# Mutating a nanobody against a NUDIX domain protein

The target was a NUDIX domain-containing protein from Actinomycetes.

Target sequence: MSRLDEPAPLADRRDPAEDHEEPDFAAPFSRVKIRVGALVFSGHDVALIRRDRPTGSHYTPPGGNVDHGEHLIDALHRELAEELELAPGDGSAPELCWIQDQMVTRPGPTPPPRKIHMIFRMHITPEVRARLAIVEHDELADGSTELGIIEWVNYRKAGDLPLFPLIGDAISALPAPDAPSKDPLLPPITDQNYTWV

Starting nanobody: QVQLQESGGGLVQPGGSLRLSCTASESNITFLQVGWYRQISGKERELVARINFSDDKTDYSDSVKGRFTITRDNTKNTVYLQMNSLKRGDTAVYYCNAFFLDDDDPQLIWGQGTQVTVSS

Here is the predicted structure of the unmutated complex.
């Protein structure tokens, strides 16, 4: 049996071109973050989280970032349990309704990520609704806490609200709470909005 | 520290026209929605016109539909309200309102307002 050359101790065989092939975080939007959100319907009402700030109030659906190594539906159920006290199995199986792409620049030391908002729909009974949380406490990056009010809104009025991500018109345009969603890819969010047609 | 500056208000006769402007203090801001609201003396603020930046969809209150037009300038951080065929009932303080992202954090802000007075 012929002995092949054992690898010399050339621990520094790094190819400079290989170092240039690490595109992570070098260009804007090269990283992707995924957010899940839920439209939780009780009849014609949908649950939104209202945050009241000194300059004005805004709304978000229950949801949040998908954690590293986490599947989408697991992330959704985790966020619903944390924010609404809604357990898996308390409502209908989540149905994907919309996707909204986000490519927004930001100041700071790292390039901005692309974000993919995935909006699911669920239906609950009045009995389940009566057991849900009415407030939630969100921990901010600086360690402080922000109060969110769980507000039940007639879905036809969602388009009147400052709702993020920008899905309010799509919600209010549904013919019924359980109507099939159409055109699941919504217009993206960009900071080039003056060139957006 | 984004601020909104409204301009273009003033006194006008019935049937006249005005164009209001709303300019953000920062360029390259990612607007989600920008709207014009008005406050008639003794009443709550009411929506007049709104534009979604994602698709340029516009909404108008019934009282101004066909007379007012909201637009944006692709080269500036400015939104306009063109007000035609003005009526005495349009007399109000007009406020710009912007919903936008500040480092992935949604922010809602108001301008200081500009007076529109329709009188002969």

The site consisted largely of loops. A nonpolar patch around target P162, F164 and L166 was accompanied by basic R53, R106 and K115, which met the binder's CDR3, and acidic D160 and D169, which faced CDR2. Numbering is sequential along each chain and follows no antibody scheme.

All structures and changes in binding were computed predictions, with no measurement to confirm them.

## 1. F31L

Binder F31, in CDR1, had no consistent contact with the target. With leucine in its place, predicted affinity rose, and the variant became the current lead. L31 rested against target W196, while binder T30 lost contact with target D191. The smaller nonpolar side chain may have fitted more easily beside the target's C-terminal tail.

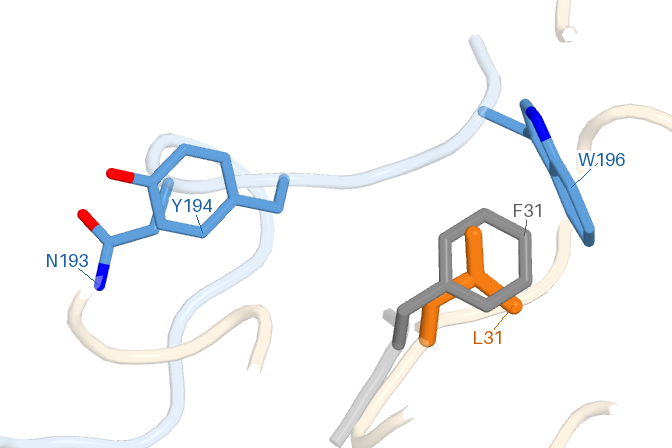
F31L near target N193, Y194 and W196, with the old side chain gray, the new one orange and target residues blue. The close-ups each come from a single predicted structure, whose polar contacts are dashed; the discussion ignores those that don't recur across predictions.

## 2. L108N

In CDR3, binder L108 lay against target G56 and P162, and its backbone hydrogen-bonded to target T55. The asparagine variant was far inferior by the score and was dropped. The nanobody adopted a different orientation, with N108 only grazing target R129. In this background, leucine may have helped hold CDR3 in place.

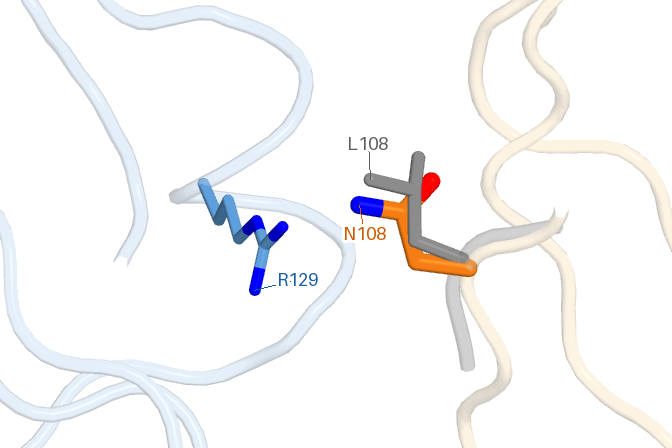
L108N near target R129, with the earlier binder superimposed on the variant's pose.

## 3. S54N

Binder S54, in CDR2, made only glancing contact with target L166, P187, P188 and N193. The calculation strongly favored asparagine, and S54N joined F31L in the current lead. N54 packed against target L166 and hydrogen-bonded to the backbone of P187, while binder K57 gained packing with target D169. The longer amide probably reached a backbone partner that serine could not.

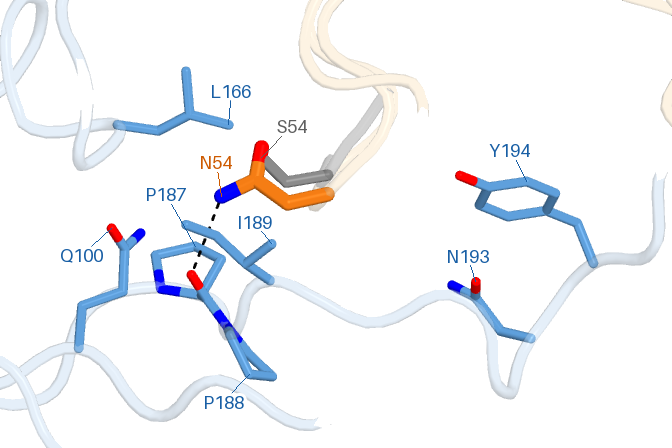
S54N among target Q100, L166, P187, P188, I189, N193 and Y194.

## 4. P106W

Binder P106, in CDR3, sat against target H58 and F164, with backbone hydrogen bonds to target R53 and H58. Predicted affinity fell sharply with tryptophan, so proline stayed. The variant could not be placed reliably on the target. Possibly the indole was too bulky, or the loop needed proline's restricted backbone.

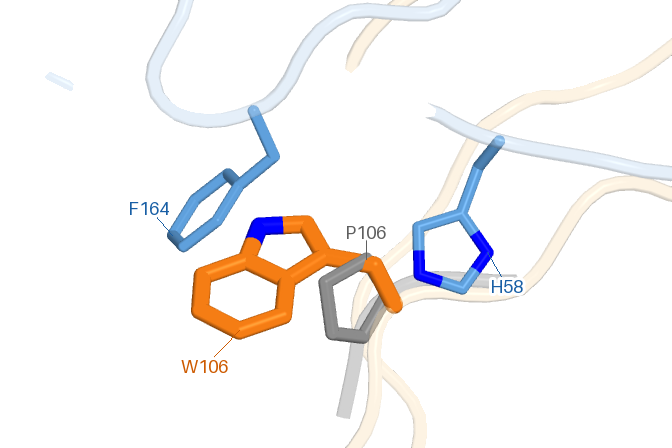
P106W superimposed on the current lead's pose, beside target H58 and F164.

## 5. L108N

L108N was tested again, now alongside S54N. Here the leucine touched target G56, S57 and P162 and retained its backbone bond to T55. The mutation was heavily disfavored by the calculation and was set aside. No dependable binding geometry emerged, suggesting that this lead also relied on the leucine.

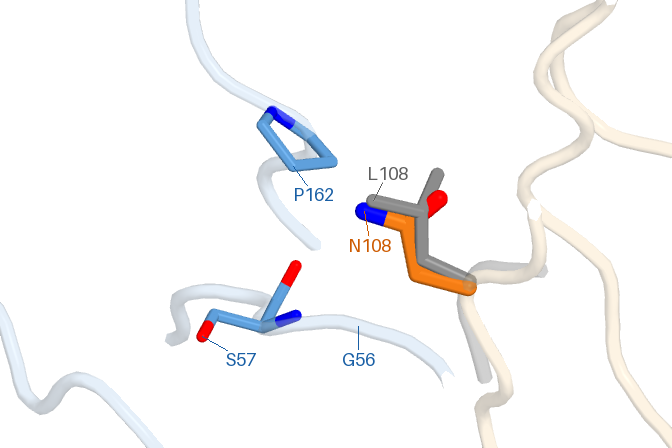
L108N overlaid on the current lead's pose, with target G56, S57 and P162.

## 6. P106K

Lysine replaced binder P106, whose ring met target H58 and F164 and whose backbone bonded to R53 and H58. By the score, this variant was far inferior to the current lead. Its position on the target was uncertain. That both a flexible cation and a large aromatic fared poorly pointed to a need for proline's compact, constrained shape.

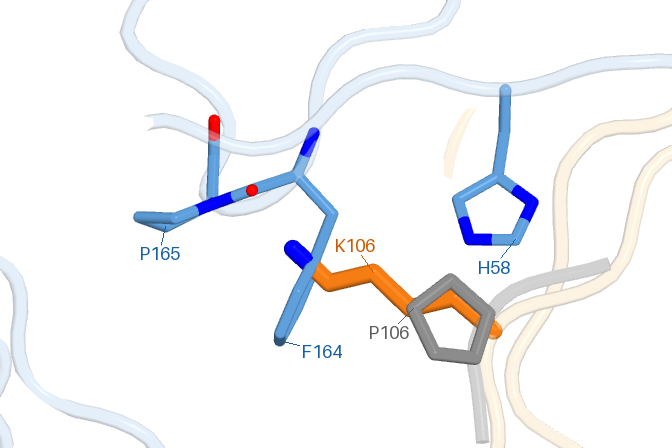
P106K placed in the current lead's pose, near target H58, F164 and P165.

## 7. N52K/D103N

Binder N52, in CDR2, hydrogen-bonded to target D169, while binder D103, in CDR3, only brushed target R106 and P107. The pair of mutations raised predicted affinity, and both entered the current lead.

K52 packed against target D169, formed a salt bridge with it and hydrogen-bonded to the backbone of G159. N103 remained peripheral. Binder R50 gained a salt bridge to target D160, although binder Q33 lost contact with target L166 and binder D104 lost its hydrogen bond to target Q102. Better charge matching at the acidic patch was a plausible cause, but neither mutation was tested alone.

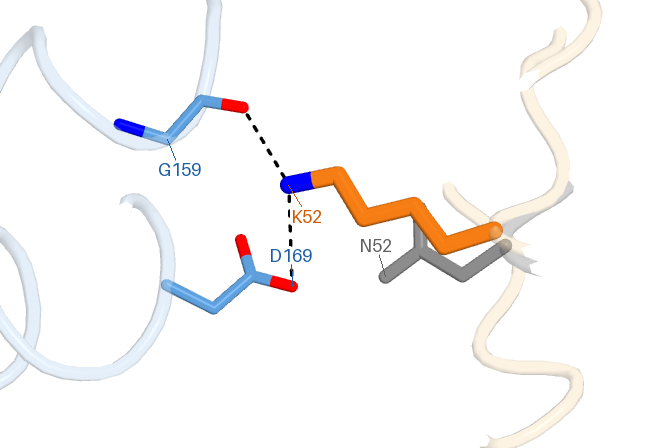
N52K with target G159 and D169.

## 8. R50T/P106I

Binder R50 supplied the CDR2 salt bridge to target D160, and binder P106 still met target R53, H58 and F164. With threonine and isoleucine substituted, predicted affinity fell steeply, and neither was kept. Modelling gave no trustworthy complex. Losing the charge, the proline ring or both could have been responsible.

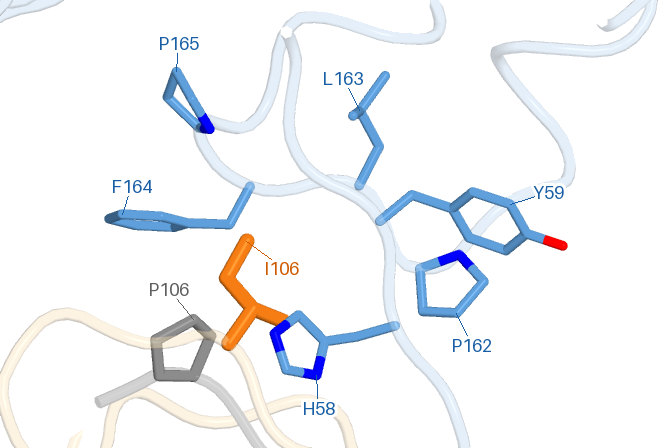
P106I superimposed on the current lead's pose, among target H58, Y59, P162, L163, F164 and P165.

## 9. L31I/F53H

In the current lead, binder L31 in CDR1 and F53 in CDR2 each just skimmed target Q192. The calculation disfavored the double mutation, and it was discarded.

The nanobody shifted, bringing its I31, A24, V34 and N77 against target W196. H53 touched target L166 and N193 and hydrogen-bonded to the P188 backbone. However, binder N54 lost its packing with target L166 and its bond to P187, and binder D55 also left P187. These losses may have outweighed the gains, though the two mutations' effects could not be separated.

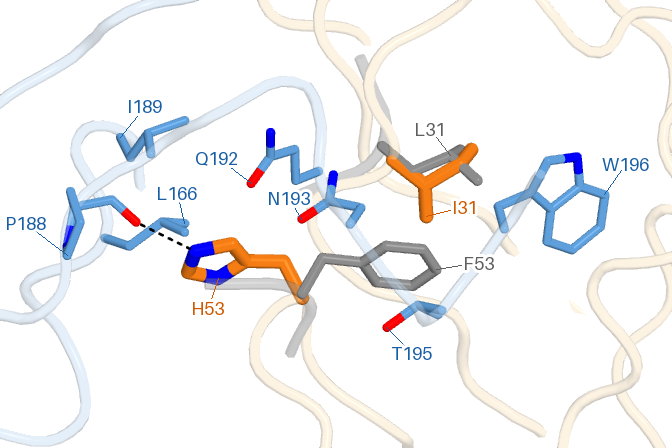
L31I/F53H with target L166, P188, I189, Q192, N193, T195 and W196.

## 10. F99E/D104L

Both mutations lay in CDR3, where F99 covered target H58, P162, L163 and F164, and D104 formed salt bridges with target R106 and K115. The variant proved far inferior by the score, leaving the current lead unchanged. No convincing bound arrangement was found. Putting a charge on a nonpolar patch and removing one beside basic residues could each have been costly.

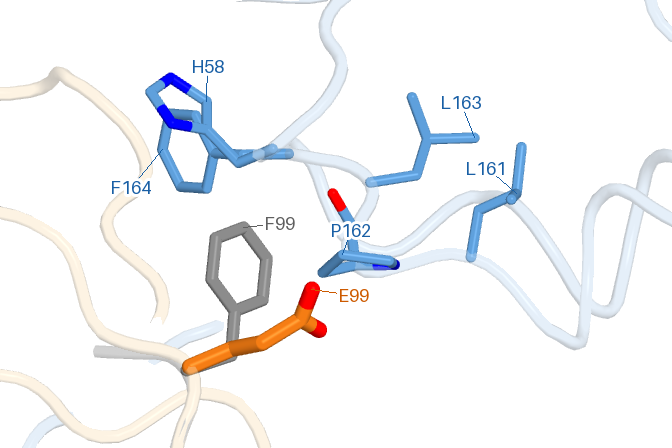
F99E overlaid on the current lead's pose, with target H58, L161, P162, L163 and F164.

## 11. F53Y

This mutation added a hydroxyl to binder F53, which had only marginal contact with target Q192. Predicted affinity fell, and phenylalanine was retained. Y53 leaned on target Y194, while binder L4 and A24 packed against target W196 and binder S27 formed a main-chain hydrogen bond with it. Binder K57 lost its packing with target D169, so contact with the tail may have come at the expense of the acidic patch.

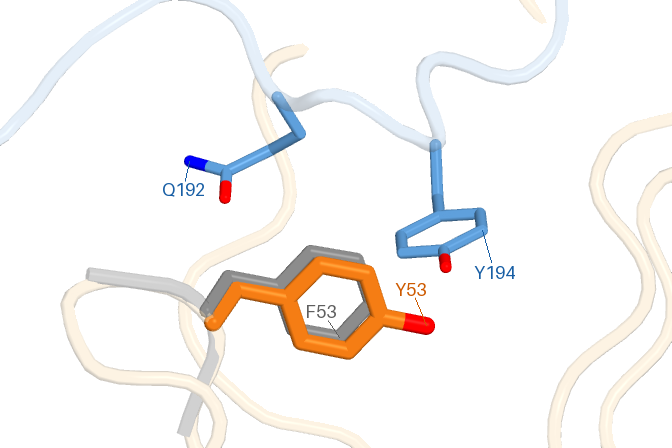
F53Y beside target Q192 and Y194.

## 12. L108N

L108N was next made in the lead carrying N52K/D103N, where leucine still contacted target T55, G56, S57 and P162. Predicted affinity was essentially unchanged, and the current lead stood.

N108 preserved the backbone bond to target T55 and the packing with P162. It added a main-chain hydrogen bond with target G56 and a bond to the S57 backbone. These may have compensated for the lost leucine packing once the nanobody was better anchored elsewhere. The cost of this mutation evidently depended on its background.

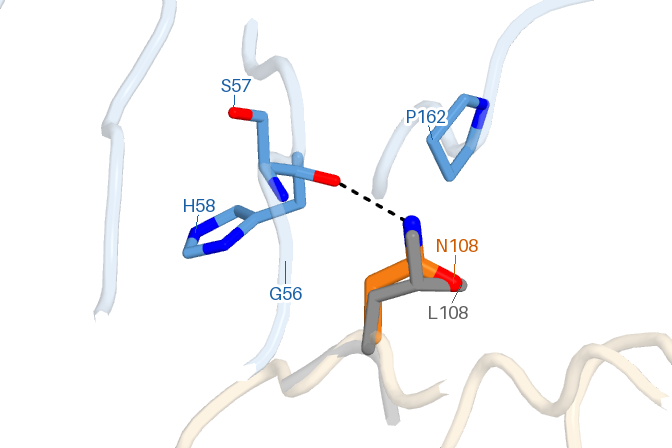
L108N with target G56, S57, H58 and P162.

## 13. F53S

Serine removed the ring of binder F53, which lay at the edge of contact with target Q192. This variant was inferior by the score and went no further. S53 touched target Y194, and binder A24, L31 and N77 gained contact with target W196. Those additions did not explain the decline.

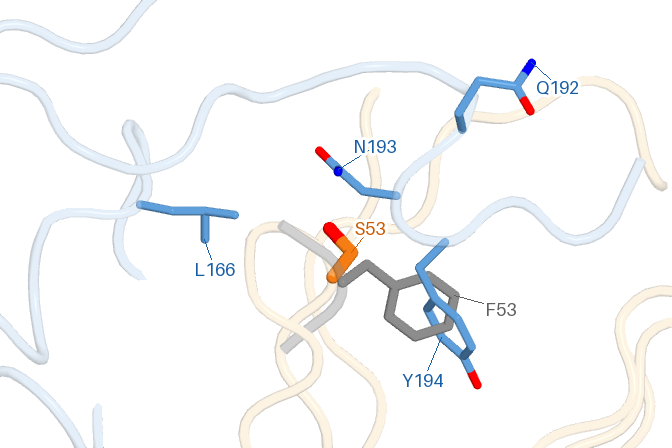
F53S near target L166, Q192, N193 and Y194.

## 14. T30F/K57Y

Binder T30, in CDR1, rested on target V104 and D191. Binder K57, in CDR2, packed against target D169 and formed a salt bridge with it. The two aromatic replacements were strongly disfavored by the calculation and were not adopted.

F30 kept the old contacts and added target T105, but Y57 found no stable partner. The nanobody moved, and its A24, L31 and N77 met target W196. Packing was lost between binder K52 and target D169, and between binder N54 and D55 and target P187. Either the missing salt bridge or the added bulk at position 30 may have unsettled CDR2.

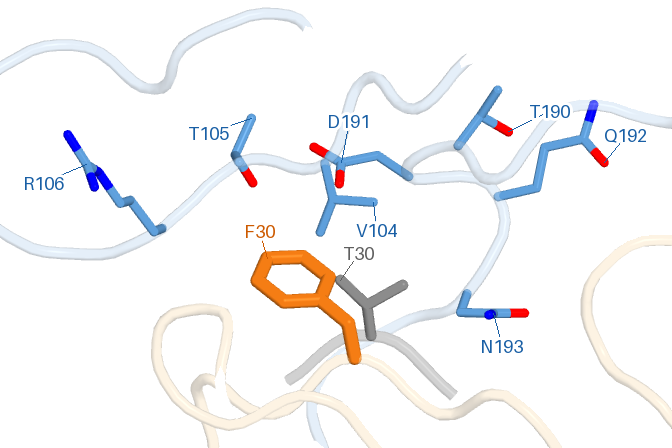
T30F among target V104, T105, R106, T190, D191, Q192 and N193.

## 15. L101E

Binder L101, in CDR3, lay against nonpolar target V104 and F164. Glutamate brought a large fall in predicted affinity, so leucine remained.

E101 still touched target F164 and gained a hydrogen bond to Q102 and a salt bridge to K115. Binder D104 exchanged its salt bridge with target R106 for one with target K33, and binder N74 met target Y194. The new polar bonds probably did not repay the cost of stripping water from a carboxylate beside a hydrophobic surface.

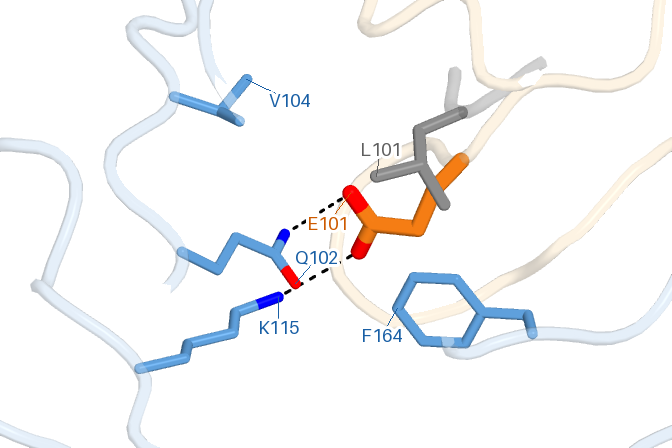
L101E with target Q102, V104, K115 and F164.

## 16. N54F

Binder N54 packed against target L166 and P187 and hydrogen-bonded to the P187 backbone. Phenylalanine was disfavored by the calculation, and the current lead was kept. F54 retained both packing partners but could not form the hydrogen bond, and binder D55 lost contact with target P187. Binder D104 regained its bond to target Q102, and binder D59 no longer sat near the like charge of target D169. The decline despite these benefits suggested that the amide's backbone bond mattered.

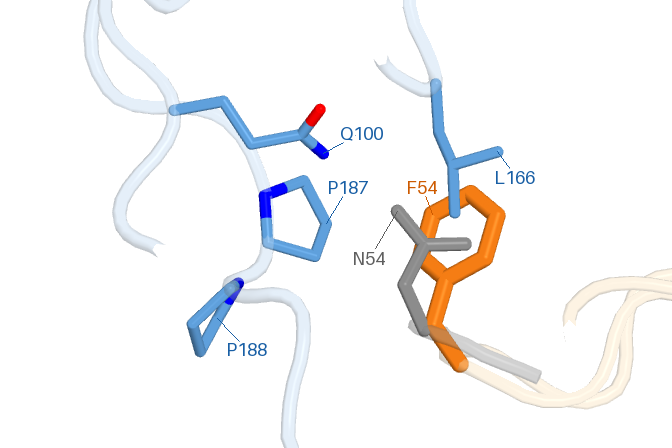
N54F beside target Q100, L166, P187 and P188.

## The best design and what the target wants

The best design carried F31L/N52K/S54N/D103N. It was far superior to the starting nanobody by the score, and its interface was predicted with confidence.

Final sequence: QVQLQESGGGLVQPGGSLRLSCTASESNITLLQVGWYRQISGKERELVARIKFNDDKTDYSDSVKGRFTITRDNTKNTVYLQMNSLKRGDTAVYYCNAFFLDNDDPQLIWGQGTQVTVSS

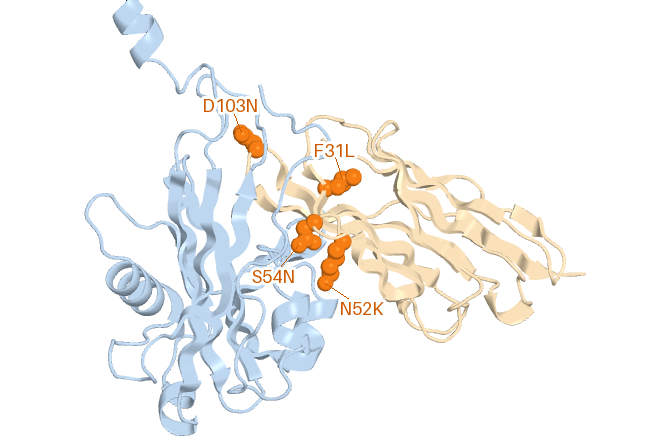
The whole final complex, with the target pale blue, the binder pale orange and the side chains changed by F31L/N52K/S54N/D103N as orange spheres.

The predictions favored a nonpolar CDR3 core, with binder F99, L101 and P106 gathered around target F164 and supported by binder L32. Acidic binder D104 and D105 complemented target R106, K115 and R53. Every variant that replaced P106 or put glutamate into this core fared much worse, although F99 was never changed alone. Leucine was the safer choice at binder position 108, where asparagine was tolerated only after N52K/D103N.

In CDR2, the predictions favored basic side chains at positions 50, 52 and 57, facing target D160 and D169, though the evidence came from paired mutations. The clearest single gain was asparagine at binder position 54, which could both pack and hydrogen-bond to the target P187 backbone. Phenylalanine was preferred at binder position 53 despite its sparse contacts, and leucine was preferred to phenylalanine at 31.

Extra contacts alone were a poor guide. Packing against target W196 accompanied one improvement but several declines. The predictions favored preserving the hydrophobic core, its flanking charge pairs and the bond to target P187, and avoiding changes that traded any of these for more contact with the target's tail.